Engineer: The target is ureidoglycolate hydrolase from Pseudomonadota: MNPRFAPWPAAADEVAEPARALTVEALTAEAFAPFGRVLGGGYDPTVTGFSHPGSDFWHVHDFDAGTGGQVEVLWVNYRNDSLRLRVLEAHWLTEQAIVPLGGEIVHVVCPGRDDDPRTPDLARLRAFRVGDGQGVCMQPGCWHASFVLAGQTTCLMLTRHSTTADLVEALQGRHDAVESSIVELAALGEGEVALQV

The starting binder is a nanobody, numbered sequentially rather than by an antibody scheme: QVQLQESGGGLVQAGGSLRLSCTTSGLPFSNARMSWFRQAPGEEREFVGAIYKSTGRTDYADSVKGRFTISRDNAKNTFYLQMNSLKTEDTAVYYCAARAIFGIGGDIELVYWGQGTQVTVSS

Co-folded model of the target and the binder:
Amino acid sequence: MNPRFAPWPAAADEVAEPARALTVEALTAEAFAPFGRVLGGGYDPTVTGFSHPGSDFWHVHDFDAGTGGQVEVLWVNYRNDSLRLRVLEAHWLTEQAIVPLGGEIVHVVCPGRDDDPRTPDLARLRAFRVGDGQGVCMQPGCWHASFVLAGQTTCLMLTRHSTTADLVEALQGRHDAVESSIVELAALGEGEVALQV
Amino acid sequence: QVQLQESGGGLVQAGGSLRLSCTTSGLPFSNARMSWFRQAPGEEREFVGAIYKSTGRTDYADSVKGRFTISRDNAKNTFYLQMNSLKTEDTAVYYCAARAIFGIGGDIELVYWGQGTQVTVSS
Repeated sequence: MNPRFAPWPAAADEVAEPARALTVEALTAEAFAPFGRVLGGGYDPTVTGFSHPGSDFWHVHDFDAGTGGQVEVLWVNYRNDSLRLRVLEAHWLTEQAIVPLGGEIVHVVCPGRDDDPRTPDLARLRAFRVGDGQGVCMQPGCWHASFVLAGQTTCLMLTRHSTTADLVEALQGRHDAVESSIVELAALGEGEVALQV
Repeated sequence: QVQLQESGGGLVQAGGSLRLSCTTSGLPFSNARMSWFRQAPGEEREFVGAIYKSTGRTDYADSVKGRFTISRDNAKNTFYLQMNSLKTEDTAVYYCAARAIFGIGGDIELVYWGQGTQVTVSS
């Protein structure tokens, strides 16, 4: 039997505590700074680069896949339009960059607790609209989840090859993820978070 | 492969107590939620209670709160349902279940069920 898709009684999966709401913010470098960097935006003449009528190019970020890591270009199709946060994940060895190739995502982030980074600090949870020629690069240990408003948004992702392989093995039921952590909000006594656009 | 085996069911008088066990093997997920469900004849399965493997947080249906307690022994890969002050309405087949949830917004679920154990509460 393939247990991945076996039904679970709906009422049994809900936390007793009420859902709370989180307003989705516009993406700015200042607001995102605790989590990492905003990628893209307008040409920046203060960094290494060059501008002429045919094109601009400029430095944005040196991506870090971590010691011994091989940088991986990954393609992601996001389709979850529930806007209901139940699960967060974090990657411990690598930064992770996400750039929508068209359209938008709603990207949810929070830091780990100061005294225990392996637990997301839900008091500092924030959500951003990411698109319009921009992306984000999260630092290692940033707890996150991504949603769409409707349909499908395809994103380019930079990450670490071993992190992807490890997570795929975990999703196939072979072992716990080692390079990543996955936390259900209900396990922390928290209800679902409704993301308000 | 994941296996869940219930034990400890039987016949008990109203007001009595019974302890069910669920022994797991091959369950690799530290984020699993271990649950007890029950099903009376002609009824749908109903949630009894759960324990999160990672945090030890428990949750109970209103109908059993204060009478039933779920606990774990991680060294033995075993979860327990202690049932006290039993009522005839508690008569059912009791199932152990494990769920791990992944994916963006929790859209991937891995769910495993035990075979069930009969509990009969006589008046």

Where does it sit?

Analyst: CDR1 meets the target loop around G173 to D176, and CDR2 covers target A186 to G189. CDR3 reaches target R86, L171, I182 and E184 and, with the framework, surrounds target W8. All structures and binding effects here are model predictions, not experimental findings.

Engineer: With that as our template, the running best, what do F102H and G103Y in CDR3 do?

Analyst: Computed binding stays about level, so the template stands. The more polar histidine loses F102's contacts with target L171 and I182, while Y103 reaches target V87, E89 and I182. Gains may offset losses, though the pose also shifts and CDR1 contacts rearrange.

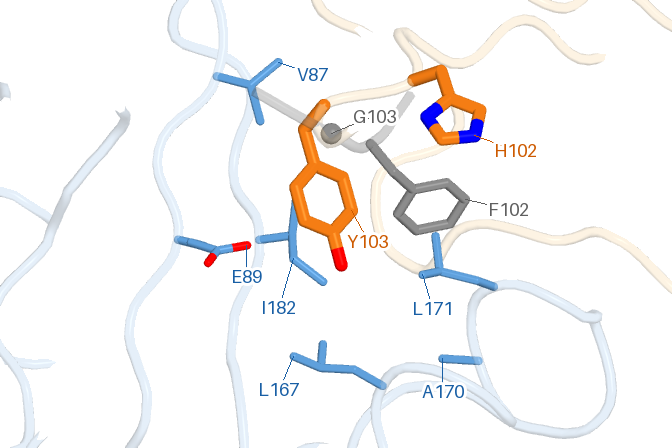
F102H and G103Y near target V87, E89, L171 and I182, with old side chains gray, new ones orange and target residues blue. Here and below, any dashes link polar atoms that lie close in one sampled model; the discussion ignores those that don't recur across predictions.

Engineer: And F102M with D107E, also in CDR3?

Analyst: Computed binding hardly moves, and neither is kept. Methionine holds target L171 and I182 and adds A170, suggesting this patch accepts a flexible hydrophobic side chain. The longer E107 hydrogen-bonds to target N80, which D107 only grazes, without a net gain for the pair.

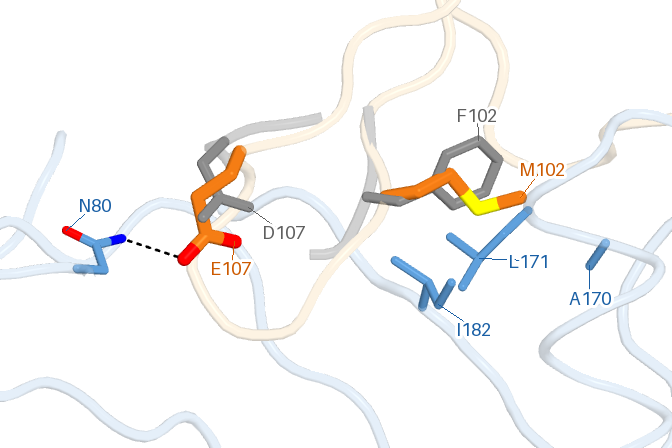
F102M and D107E with target N80, A170, L171 and I182.

Engineer: What about T55S in CDR2 and R99L in CDR3?

Analyst: Computed binding goes down sharply, and the candidate has no reliable pose. In the template, T55 hydrogen-bonds to target A187's backbone, while R99 lies against target W8 and forms a salt bridge with E184. Leucine cannot make that bridge, a plausible cause, but serine's missing methyl could matter too.

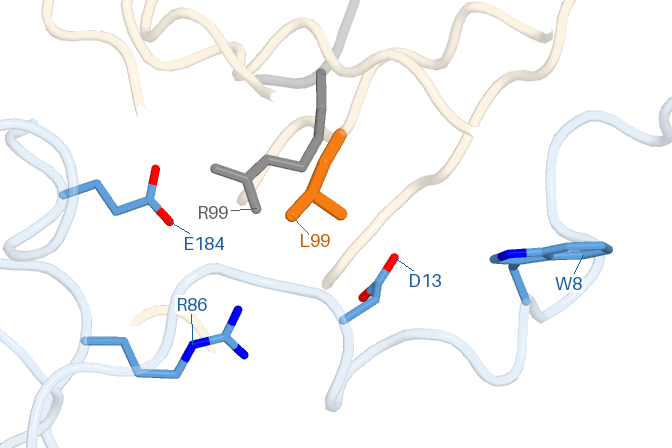
R99L with target W8, D13, R86 and E184.

Engineer: How do S30N in CDR1 and I104L in CDR3 fare?

Analyst: Computed binding goes up, making this the template. I104 has no stable contact, whereas L104 touches target L171 and makes a backbone hydrogen bond to E89. Leucine's different branching may seat the loop better. N30 keeps the backbone hydrogen bond to target D176 but loses serine's side-chain bond. Neither substitution is tested alone.

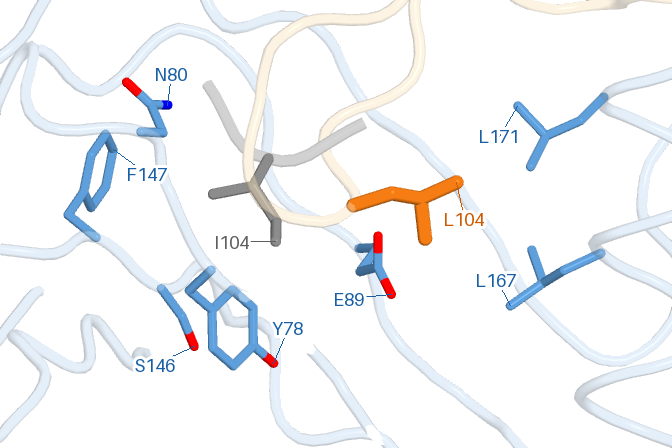
I104L among target Y78, E89, L167 and L171.

Engineer: What happens with A32V and R33K in CDR1, plus I108L in CDR3?

Analyst: Up goes computed binding, and all three join the template. The contacts don't explain why. Position 32 has no stable contact either way, K33 gives up the salt bridge that R33 makes with target E14 in the preceding template, and L108 only brushes target F5 and L171, where I108 rests against L171.

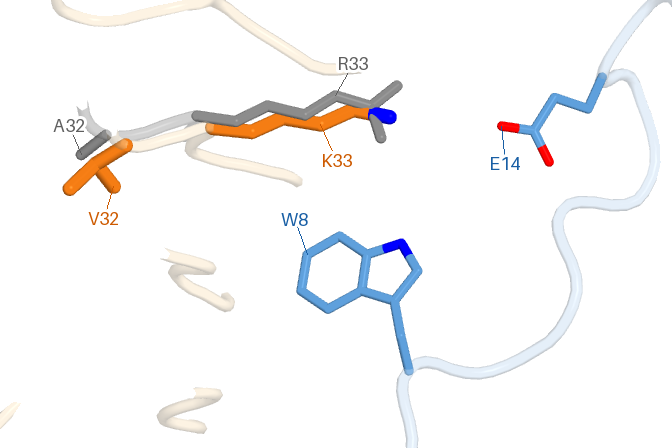
R33K and A32V with target W8 and E14.

Engineer: Suppose CDR3 takes R99K and D107N?

Analyst: That sends computed binding down, so both are dropped. Lysine stays against target W8 but pairs with D13 instead of E184. Neutral N107 loses the salt bridge D107 now makes with target R86. Either change in charge pairing could be responsible.

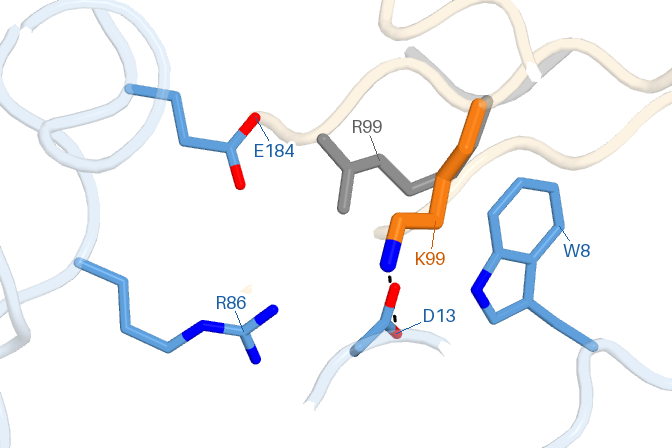
R99K with target W8, D13, R86 and E184.

Engineer: And L110I with V111L, late in CDR3?

Analyst: The candidate goes down in computed binding. L110 touches target F5, and V111 touches W8 and shares a backbone hydrogen bond with R4. Neither replacement holds a stable contact, so shape seems to matter here beyond hydrophobicity.

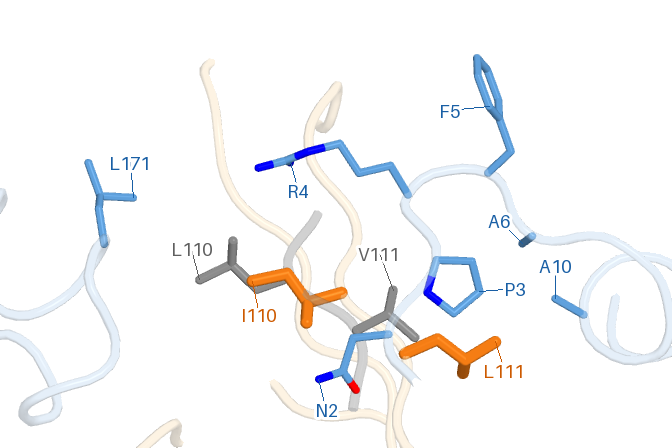
L110I and V111L near target R4, F5 and A6.

Engineer: What do Y52W and R57Y do in CDR2?

Analyst: Computed binding goes down a long way. Position 52 still meets target A186 and A187, and position 57 still meets G189. Binder P28 loses target G173 while N30 gains hydrogen bonds to D176, but these contacts don't account for so large a drop.

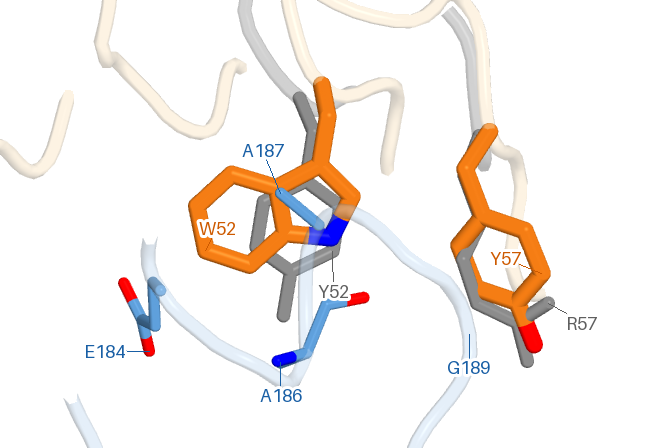
Y52W and R57Y beside target A186, A187 and G189.

Engineer: How about G26V in CDR1 with Y52D in CDR2?

Analyst: Computed binding goes down steeply, with no dependable pose. Aspartate replaces a ring lying on target A186 and A187 with a charge that may suit those alanines poorly. G26 has no stable contact, but valine could restrict the loop's backbone.

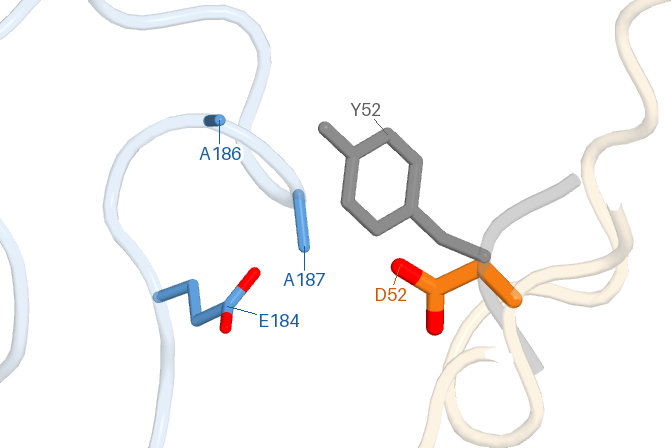
Y52D with target E184, A186 and A187.

Engineer: And T55M in CDR2 with Y112L in CDR3?

Analyst: This pair takes computed binding far down. Methionine touches target V183, A187 and L188 but lacks the hydroxyl for threonine's hydrogen bond to A187. L112 loses tyrosine's contact with target N2 and only skims R4. Broader contact at 55 apparently cannot cover these losses.

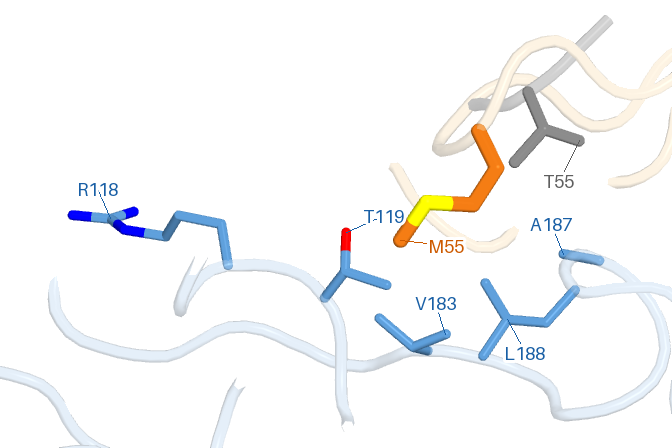
T55M near target V183, A187 and L188.

Engineer: What comes of R99E and E109Y in CDR3?

Analyst: Computed binding goes down heavily, and no trustworthy pose emerges. The template pairs R99 with target E184 and E109 with target R86. Reversing one charge and removing the other would undo both bridges, and could put a repelling acid beside E184.

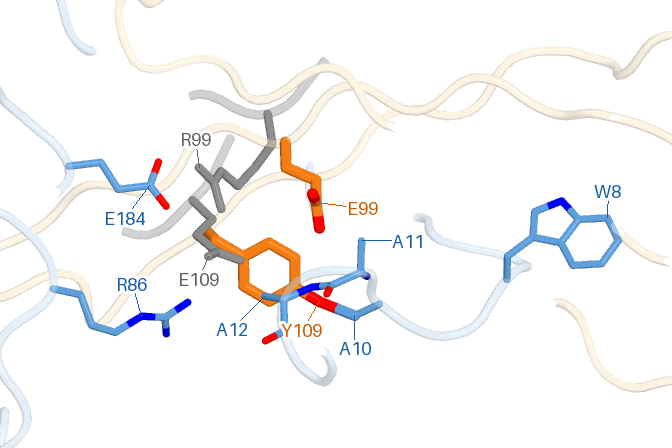
R99E and E109Y with target W8, R86 and E184.

Engineer: What about N30S in CDR1 with D107Y in CDR3?

Analyst: Computed binding is essentially unchanged, and the template stays. Serine restores hydrogen bonds to target D176, which N30 now scarcely reaches. Y107 trades the R86 salt bridge for contacts with target N80, R86, V87 and F147, plus hydrogen bonds to the R84 and R86 backbone. That bridge appears replaceable.

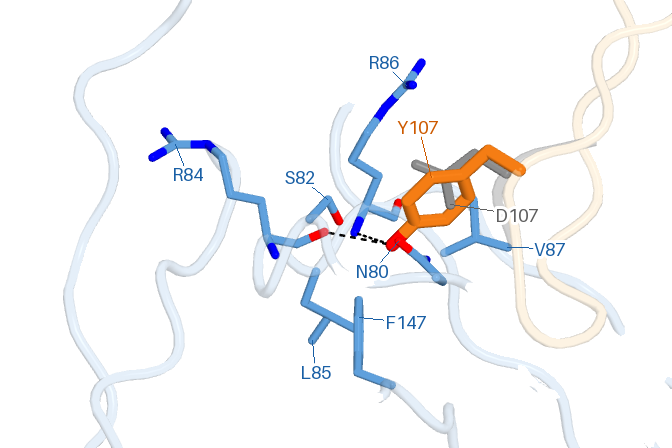
D107Y among target N80, R84, R86, V87 and F147.

Engineer: And G105M with D107W in CDR3?

Analyst: Here computed binding goes down. M105 reaches target V76 and Y78, where glycine makes only glancing contact around Y78. W107 leaves target R86 and touches only N80. Losing R86, or glycine's flexibility, may outweigh the new contacts.

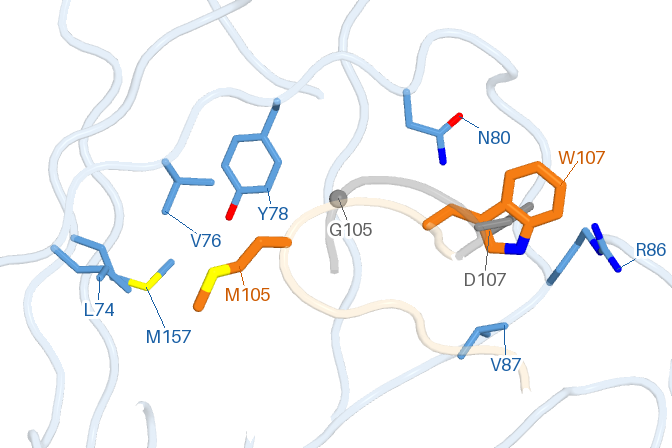
G105M and D107W near target V76, Y78, N80 and R86.

Engineer: How do T55S and R99L behave on the current template?

Analyst: Once more computed binding goes down sharply, without a reliable pose. T55 still holds target A187 in this template, and R99 holds W8 and E184. The intervening substitutions do not rescue the pair.

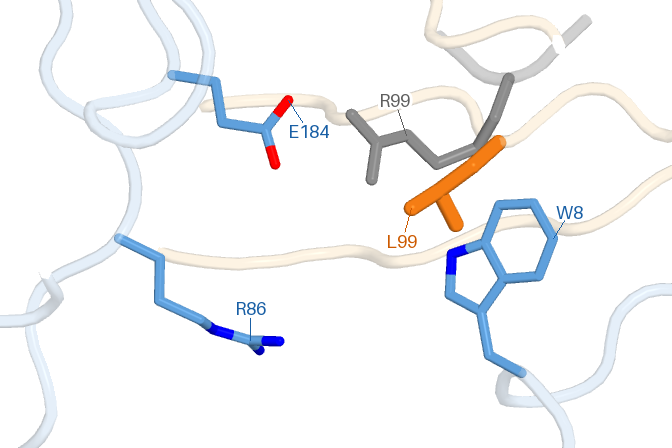
R99L with target W8, R86 and E184.

Engineer: What about A98W and G105I in CDR3?

Analyst: There is a large step down in computed binding. Tryptophan, like alanine, merely grazes target W8, and I105 loses glycine's light contacts around target Y78 and S146. Added bulk may distort the loop, though the contacts alone don't show that.

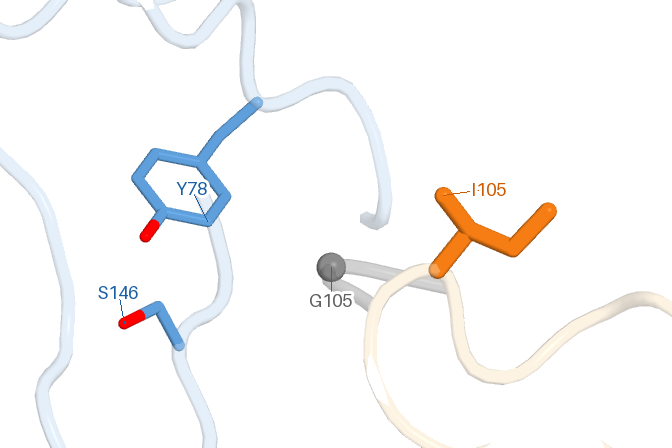
G105I beside target Y78 and S146.

Engineer: And P28Y in CDR1 with D107I in CDR3?

Analyst: Computed binding goes up, and this becomes the template. Y28 keeps proline's contacts with target G173 and H175 and adds R174. I107 gives up the salt bridge but lies against target R86 and V87. Both plausibly bury more surface, though their shares cannot be separated.

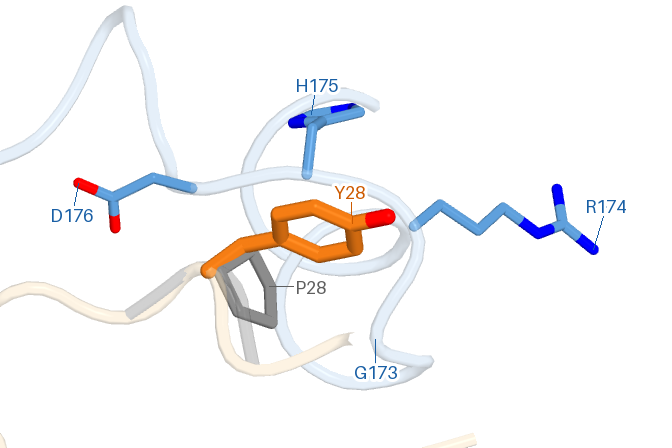
P28Y along target G173, R174, H175 and D176.

Engineer: Which design is best overall?

Analyst: That one, carrying P28Y, S30N, A32V, R33K, I104L, D107I and I108L. Its computed binding is far above the start, and its interface is confidently predicted. Its sequence is: QVQLQESGGGLVQAGGSLRLSCTTSGLYFNNVKMSWFRQAPGEEREFVGAIYKSTGRTDYADSVKGRFTISRDNAKNTFYLQMNSLKTEDTAVYYCAARAIFGLGGILELVYWGQGTQVTVSS

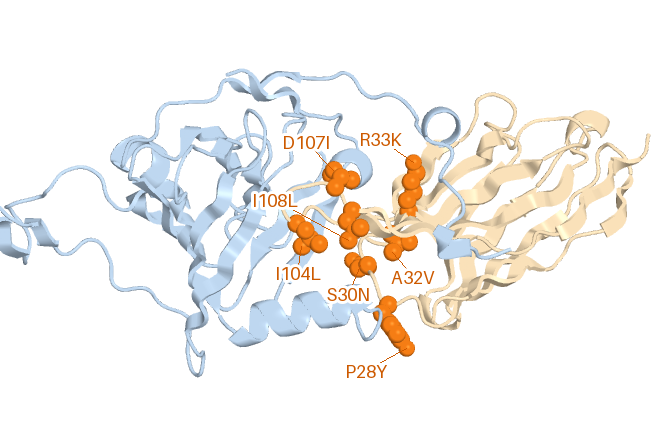
The whole final complex, with the target pale blue, the binder pale orange and side chains that differ from the start as orange spheres.

Engineer: So what does this target want from a binder?

Analyst: The predictions favor hydrophobic contact framed by charge pairs. Target W8 is surrounded by binder S35, F37, A97, R99 and V111. Keep R99 facing target E184 and E109 facing R86, with Y52 and T55 against A186 and A187. They also favor phenylalanine or methionine at 102 and leucine at 104 by target L171, and Y28 along G173 to H175 together with I107 against R86 and V87.

They disfavor replacing R99, Y52 or T55, enlarging G105, and reshaping positions 110 to 112. Since every candidate combines substitutions, these preferences for individual positions remain inferences.